A tryptophan on a β-strand marks this site, with an arginine and a tyrosine on strands nearby and an aromatic-rich loop alongside. The target is a resolvase/invertase-type recombinase catalytic domain-containing protein from Eubacteriales, possibly just one domain of it, and the binder is a 63-residue minibinder. All structures and binding effects here come from computer prediction, not from experiments.

Target sequence: MPKCCLYCRVDGASTESNRLAMNQQLTALRSLAGQLGFSISAEMLQYESGLDANRQSIRTLIRDARHGVYDRVLVMNGDRLARDAEGLAAIGEKLTAAGVWFYCPDGEIDLAPAYSHGYFRVATMEQTM

Starting binder: MIEEILRQFPLTEKERRRMLEPLEAFARLPNGAEIVERAAAKFTPGSNPARILRRVAEALRAQ

Modelled complex:
């Protein structure tokens, strides 16, 4: 059974309003994991800005993926991981190299568009034609 | 044969289909096994992509 991490993030402190928003994300992602048949091996609930793509929660997410704790990451959208395109691409590349697939409620998202292509990106670059 | 290898790993049907297309394309190349093996080295050792690609390369060399 595939293992997943639910990654939830709300900008700002753990106020009553932010806790409600966080619970809505967690509930939606738990439902998605059940629909996909994934085992939830981690739930990360972060009250923090997504502006620093190297923040500790992201470092933990990548480290645990590299150690095989999970190989699916469920998020509400890419903005949960990073607020800027460059940061999101960097996070996606590192997680993809660790073998992670990404999902959101609207379906599978491809944070590294060459995921299947990424398996072969280096190989195609080394091919002498 | 590649599809049989992919079924040994915990992949969804959609994930399996996405991996199958490029692997079958590489299987048609004369140096396909070497290309697939080099691609495996770019992934975290022991990760499913690394394990899958090494199994495919081994199978291609055995043909």
């Amino acid at each position: 059974m595939p293992k997943c991490c639910l990654y939830c993030r709300v900008d700002g402190a753990s106020t009553e309003s932010n806790r409600l928003a966080m619970n809505q994300q967690l509930t939606a992602l738990r439902s998605l994991a059940g629909q996909l048949g994934f085992s939830i091996s981690a739930e990360m609930l972060q009250y923090e800005s997504g502006l620093d793509a190297n923040r500790q929660s992201i470092r933990t997410l990548i480290r645990d993926a590299r150690h095989g704790v999970y190989d699916r990451v469920l998020v509400m959208n890419g903005d949960r991981l990073a607020r800027d395109a460059e940061g999101l691409a960097a996070i996606g590349e590192k997680l993809t190299a660790a073998g992670v697939w990404f999902y959101c409620p609207d379906g599978e998202i491809d944070l590294a568009p060459a995921y299947s292509h990424g398996y072969f990106r280096v190989a195609t670059m080394e091919q002498t034609m | 044969m590649i599809e049989e290898i992919l079924r040994q790993f915990p992949l969804t049907e959609k994930e399996r289909r996405r991996m199958l297309e490029p692997l079958e394309a590489f299987a048609r190349l004369p140096n396909g096994a070497e290309i697939v093996e080099r691609a495996a080295a770019k992934f975290t050792p022991g990760s499913n992509p690394a394990r899958i690609l090494r199994r495919v390369a081994e199978a291609l060399r055995a043909q």

The tryptophan is target W101, and the binder's second helix lies across it. Each round makes one mutation in the current lead, initially the starting design, and is judged against that lead.

## Round 1: E15->M

Binder E15, in helix 2, forms a salt bridge with target R72, hydrogen-bonds to Y103 and rests against W101. With methionine there, predicted binding is reduced, and no reliable pose emerges. Methionine could still cover a ring, but probably cannot make up for the lost polar interactions.

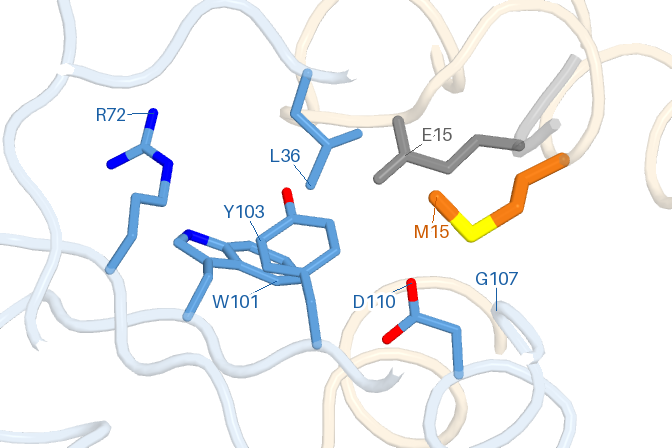
E15->M near target R72, W101 and Y103, with the old side chain gray, the new one orange and target residues blue. Only one of the repeated predictions is pictured each time, with dashes for its possible hydrogen bonds; only those that persist from model to model count as bonds in the text.

## Round 2: E15->L

Leucine is next to replace the glutamate that meets target R72, W101 and Y103. This variant is a poorer predicted binder, with an uncertain placement. A branched hydrocarbon likely leaves the arginine and the tyrosine hydroxyl without a partner.

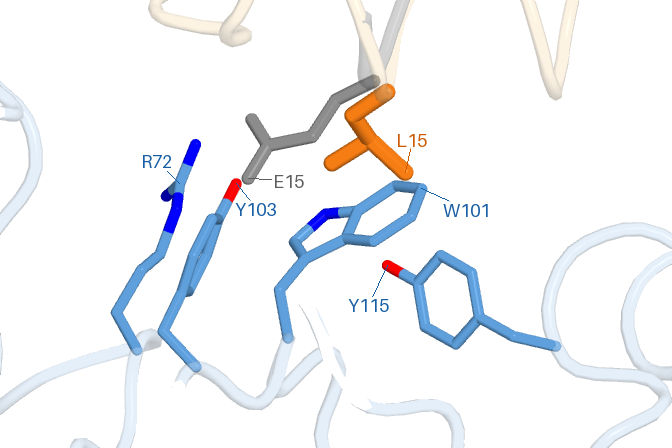
E15->L laid onto the lead's pose, beside target R72, W101 and Y103.

## Round 3: P49->Q

Binder P49, in helix 4, sits against target G99 and Y119. Glutamine leaves predicted binding essentially unchanged. It stays on G99 and hydrogen-bonds to that residue's backbone, which may offset the lost Y119 contact. Elsewhere, binder T12 and F43 pick up target Y103 and Y115 respectively, while binder F26 leaves A123 and T124. The lead keeps its proline.

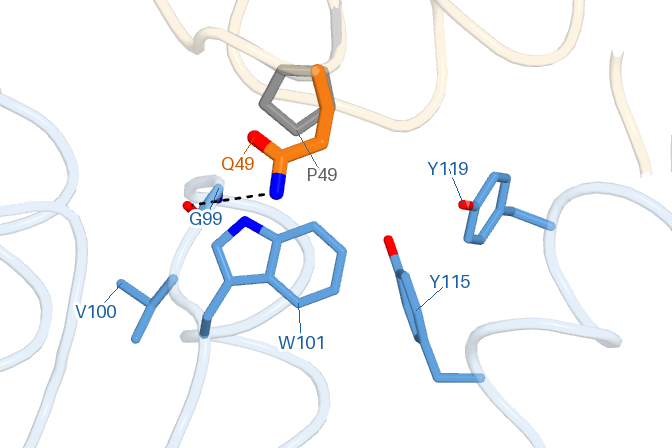
P49->Q with target G99, W101, Y115 and Y119.

## Round 4: E15->Q

Glutamine keeps the shape of the glutamate facing target R72, W101 and Y103, but removes its charge. Predicted binding is reduced, and the model cannot settle on a pose. Since an amide can still hydrogen-bond, this points to the negative charge as the important feature.

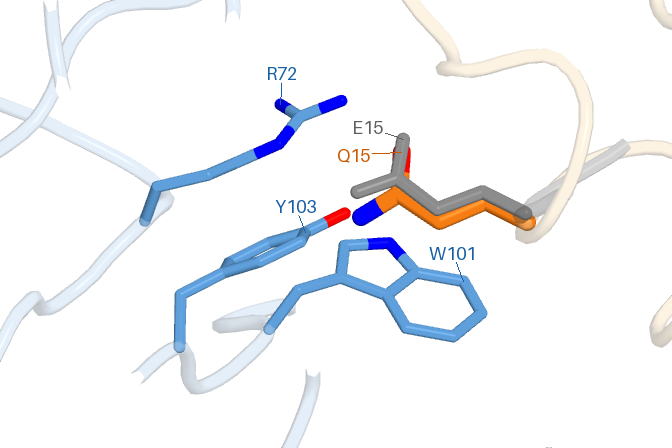
E15->Q overlaid on the lead's pose, with target R72, W101 and Y103.

## Round 5: P49->E

Glutamate replaces the proline lying on target G99 and Y119. The result is a poorer predicted binder with no dependable pose. Unlike glutamine, a charged glutamate cannot donate a hydrogen bond to a backbone carbonyl, and partly burying it may be costly.

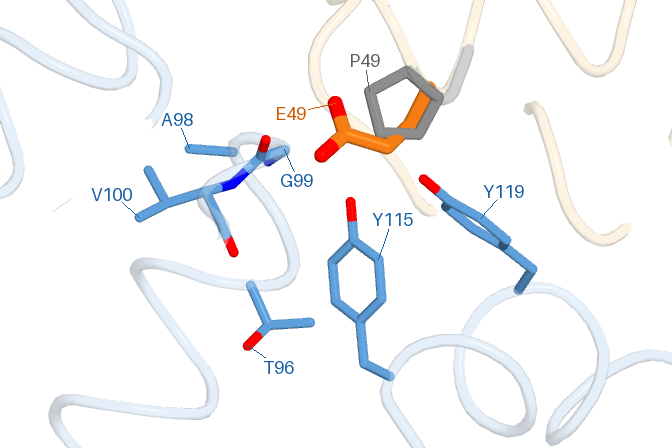
P49->E laid onto the lead's pose, near target G99, Y115 and Y119.

## Round 6: L29->V

Binder L29, in the loop after helix 2, touches target Q127. Predicted binding is about unchanged with valine, and the mutation is not kept. The shorter side chain makes no lasting target contact, suggesting that the Q127 contact adds little. Binder F43 also gains target T96, and binder F26 loses T124.

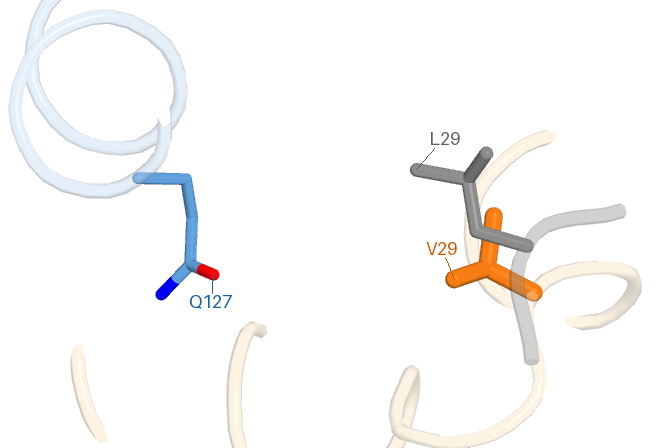
L29->V beside target Q127.

## Round 7: F43->N

Binder F43, in the loop after helix 3, nestles against target A97 and Y119. Asparagine makes a poorer predicted binder that the model cannot place with confidence. A small polar amide is probably a weak substitute for a phenyl ring against these largely nonpolar surfaces.

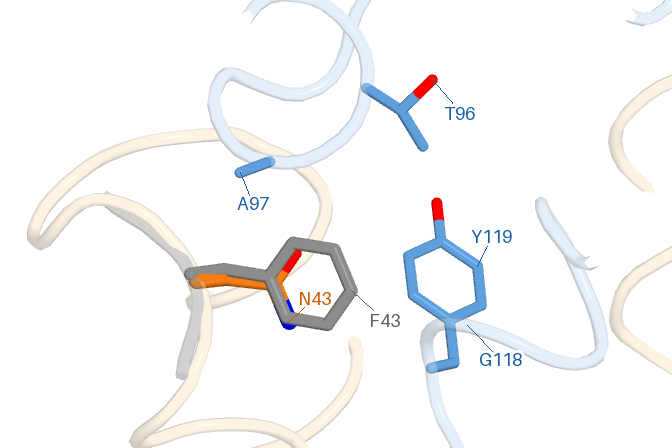
F43->N overlaid on the lead's pose, near target T96, A97 and Y119.

## Round 8: L53->N

In helix 4, binder L53 lies against target F120. Swapping it for asparagine reduces predicted binding and leaves the pose in doubt. The two side chains are similar in size, so the likely problem is polarity next to the phenyl ring, though the binder's own packing could suffer too.

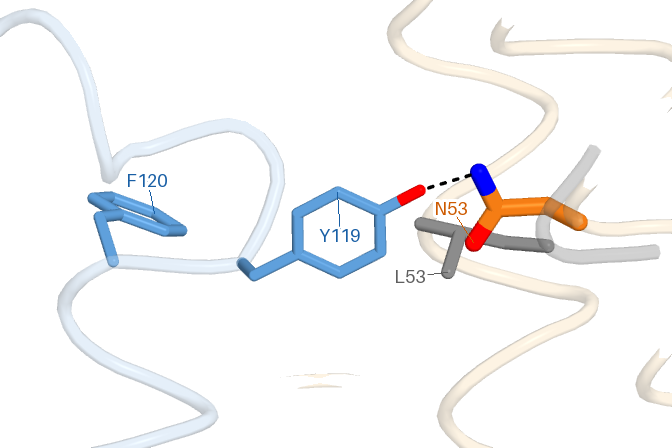
L53->N with target Y119 and F120.

## Round 9: F43->W

Here the ring on target A97 and Y119 grows into an indole. Predicted binding is reduced, with no trustworthy arrangement of the complex. Aromatic character alone seems insufficient, and the space may suit phenylalanine's particular size and shape.

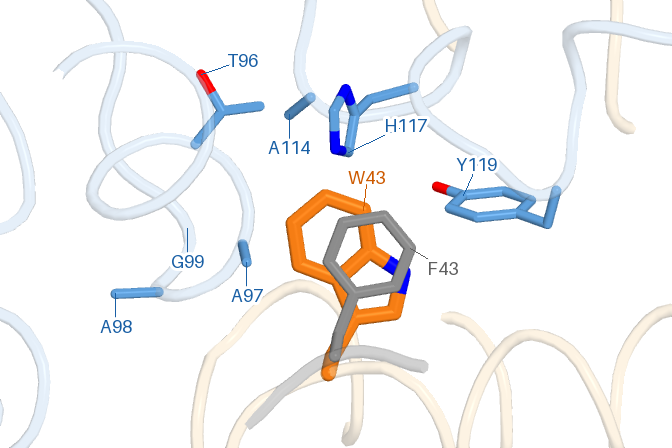
F43->W among target T96, A97, H117 and Y119.

## Round 10: R18->M

Binder R18, in helix 2, leans on target W101 and forms a salt bridge with E108. The methionine variant is a poorer predicted binder, and its docking is unresolved. Methionine mimics arginine's nonpolar stem, so the missing positive tip is the likely cause.

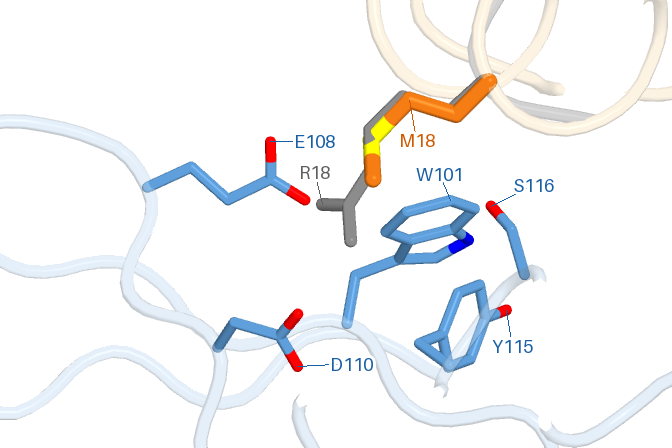
R18->M laid onto the lead's pose, with target W101 and E108.

## Round 11: F43->S

Serine replaces the phenylalanine that covers target A97 and Y119. Predicted binding is reduced, and no convincing pose is found. So small a residue presumably leaves the ring's space empty.

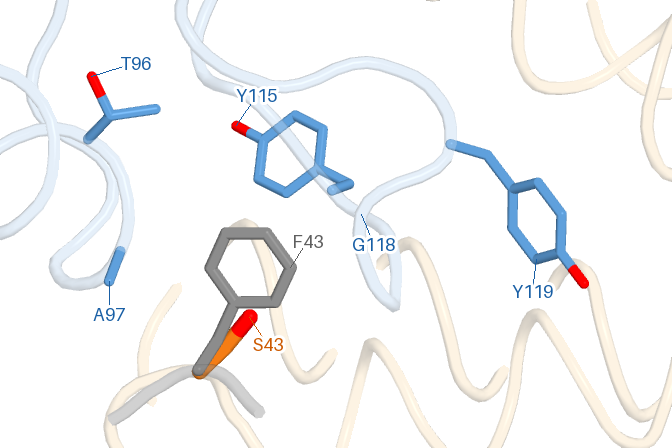
F43->S near target T96, A97, Y115 and Y119.

## Round 12: P49->A

Alanine takes over from the proline against target G99 and Y119. This gives a poorer predicted binder, without a well-defined pose. A methyl group offers neither proline's rigid ring nor glutamine's hydrogen bond, and the position may need one or the other.

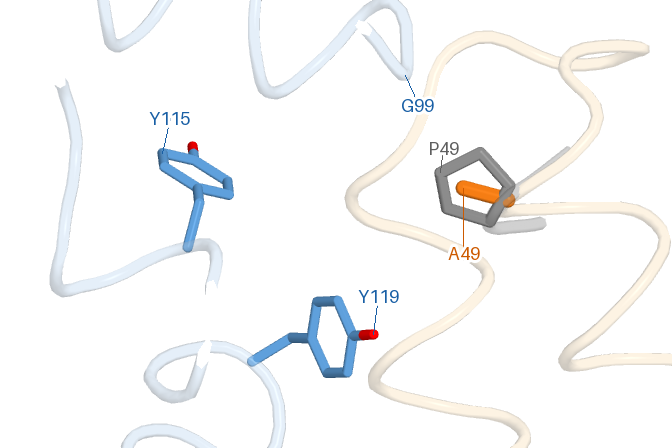
P49->A with target G99, Y115 and Y119.

## Round 13: E15->S

Serine puts a short hydroxyl in place of the carboxylate that reaches target R72 and Y103 alongside W101. Predicted binding is reduced, and the placement is unreliable. Every replacement tried here removes the negative charge, which is the simplest explanation for all of them.

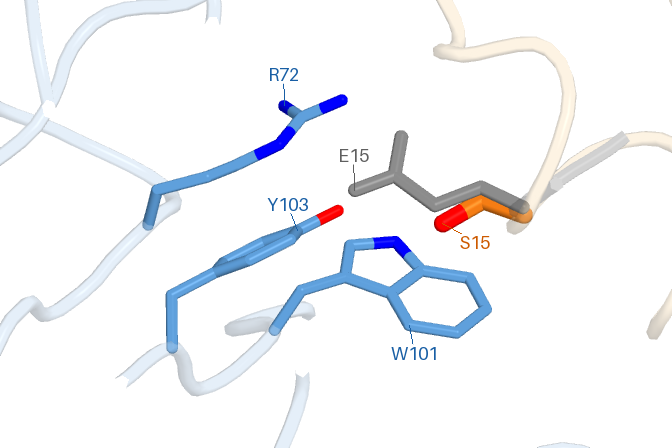
E15->S overlaid on the lead's pose, facing target R72, W101 and Y103.

## Round 14: F43->T

Threonine offers a methyl and a hydroxyl where the phenyl ring meets target A97 and Y119. It is a poorer predicted binder, again lacking a credible pose. With smaller polar residues and a larger aromatic all falling short, a close nonpolar fit seems to be required.

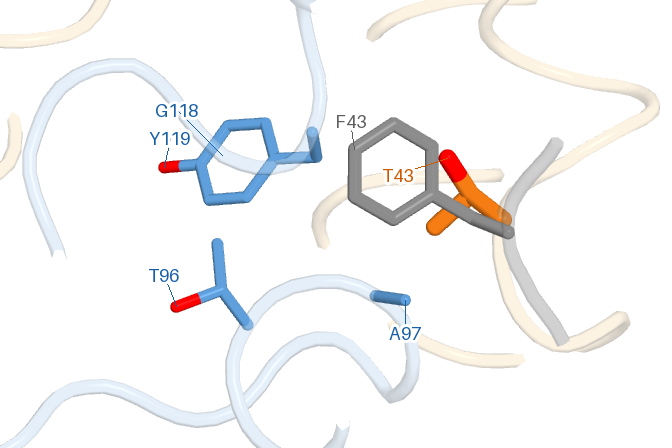
F43->T near target T96, A97 and Y119.

## Round 15: A25->R

Binder A25, in helix 2, has no lasting contact with the target. With arginine, predicted binding is improved, and this becomes the current lead. R25 makes no steady contact either. Binder M19 now touches target Y115 and binder F43 touches T96, while binder F26 leaves A123 and binder N48 loses its hydrogen bond to target D71. These changes do not clearly explain the gain.

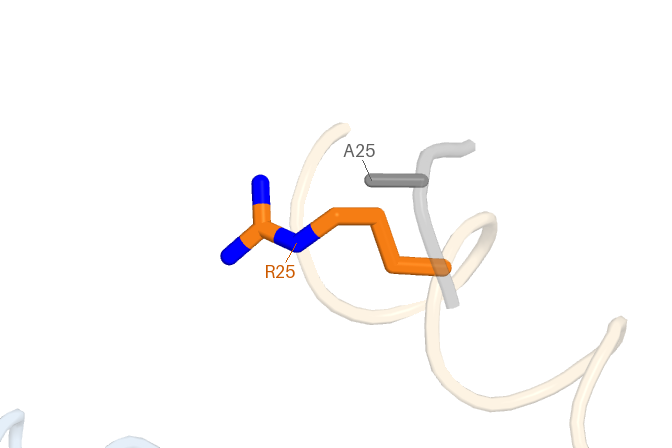
A25->R, with no target residue close enough to be drawn.

## Round 16: M19->R

In the current lead, binder M19 of helix 2 lies on target W101 and Y115. Arginine makes a far better predicted binder and is carried forward. R19 keeps the W101 contact and adds a salt bridge to target E108. The pose shifts, bringing binder L23 onto target Y119, F26 onto G118 and T44 onto A98. Arginine probably suits this spot because it can lie along the indole while pairing with the acid, although the new pose may contribute as well.

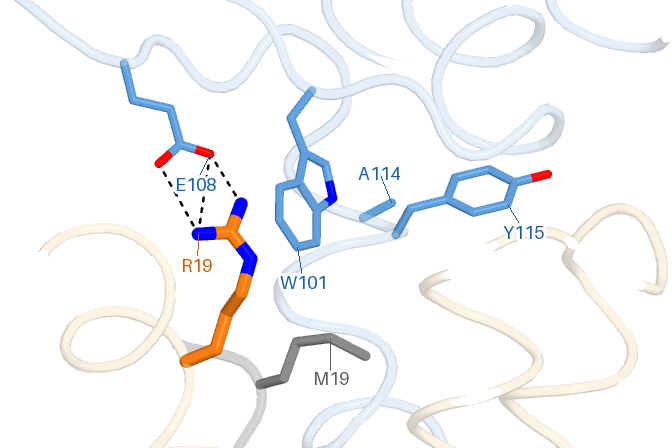
M19->R with target W101, E108 and Y115.

## Round 17: R19->W

Tryptophan replaces the arginine that spans target W101 and E108. Predicted binding is sharply reduced, so R19 stays. W19 touches W101 and Y119, but the salt bridge is gone and the pose shifts again. Binder R18 stops packing against target E108, and the F26 and T44 contacts gained in round 16 disappear. As with methionine, covering W101 without a positive charge appears to be worth much less.

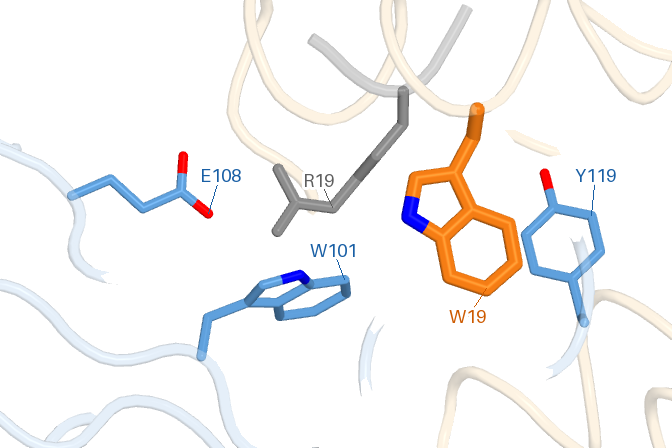
R19->W beside target W101, E108 and Y119.

## Round 18: T44->Q

Binder T44, in the loop after helix 3, touches target A98 and hydrogen-bonds to the backbone of A97 through both its main chain and its side chain. The glutamine variant is a better predicted binder and becomes the current lead. Q44 keeps the main-chain bond and the A98 contact, while its side chain now lies against target R66 and hydrogen-bonds to that residue's backbone. The extra length likely lets the loop hold a further part of the target.

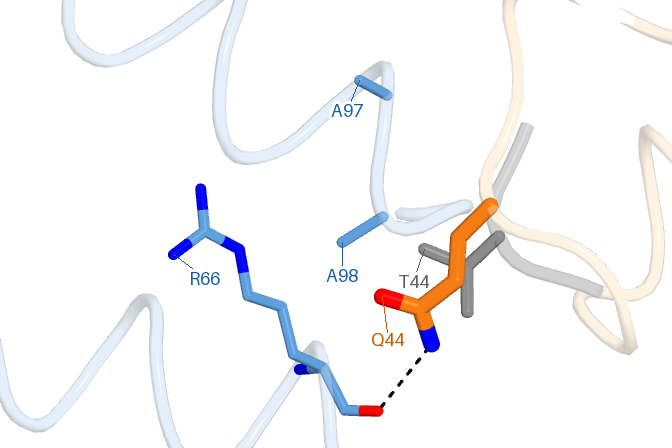
T44->Q with target R66, A97 and A98.

## Round 19: K42->Y

Binder K42, in helix 3, only grazes target A97, Y115 and H117 in the current lead. Tyrosine leaves predicted binding roughly unchanged and is not adopted. Y42 rests on target T96, A97 and Y115 and hydrogen-bonds to the backbone of E93. It is unclear why these added contacts bring no gain.

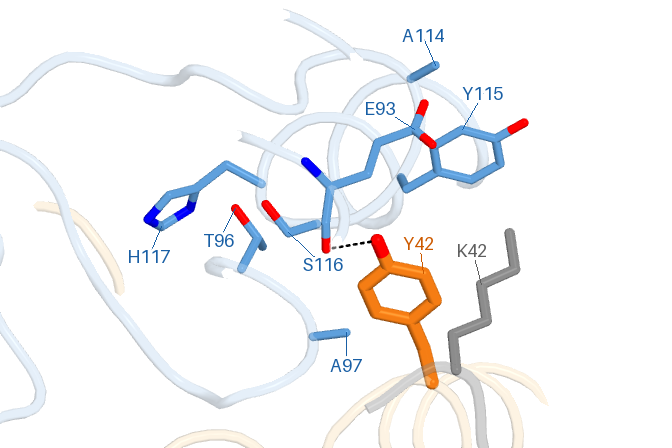
K42->Y near target E93, T96, A97, Y115 and H117.

## What this target wants

The best design overall is the round 18 lead, carrying A25->R, M19->R and T44->Q. It is a far better predicted binder than the start, and its interface is modelled with confidence.

Final binder: MIEEILRQFPLTEKERRRRLEPLERFARLPNGAEIVERAAAKFQPGSNPARILRRVAEALRAQ

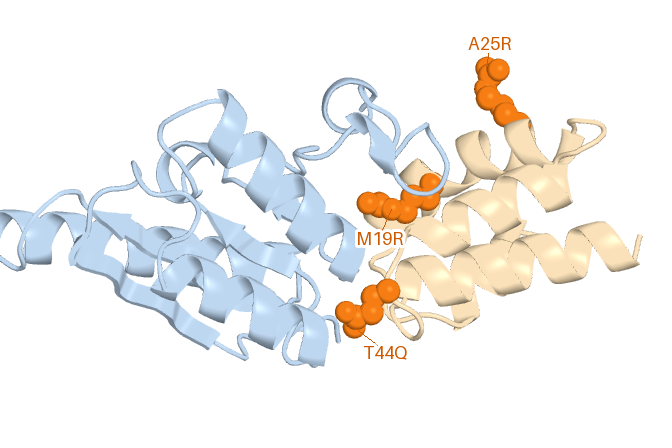
The final complex, with the target pale blue, the binder pale orange and the side chains that differ from the start as orange spheres.

The predictions favor matched charges around target W101. Binder position 15 wants glutamate for target R72 and Y103, while positions 18 and 19 want arginine for E108. The largest gain comes from R19, which in the final model also lies on W101 and F120 and hydrogen-bonds to the F120 backbone.

Beside this, the predictions favor well-fitted nonpolar side chains. Binder F43 ends up against target T96, A97, Y115 and F120, and binder L53 against Y119 and F120. Binder L23 and F26 also cover Y119, though neither is varied here. Position 49, over target G99, does best with proline or, in the starting design, glutamine.

In the binder's loop, glutamine at 44 is preferred, keeping the main-chain bond to target A97 while reaching R66. Arginine at 25 helps in the model for no evident reason, and the changes tried at binder positions 29 and 42 make little difference.

For predicted binding, the things to avoid are neutral residues at 15, 18 or 19, small polar residues or tryptophan at 43, asparagine at 53, and alanine or glutamate at 49.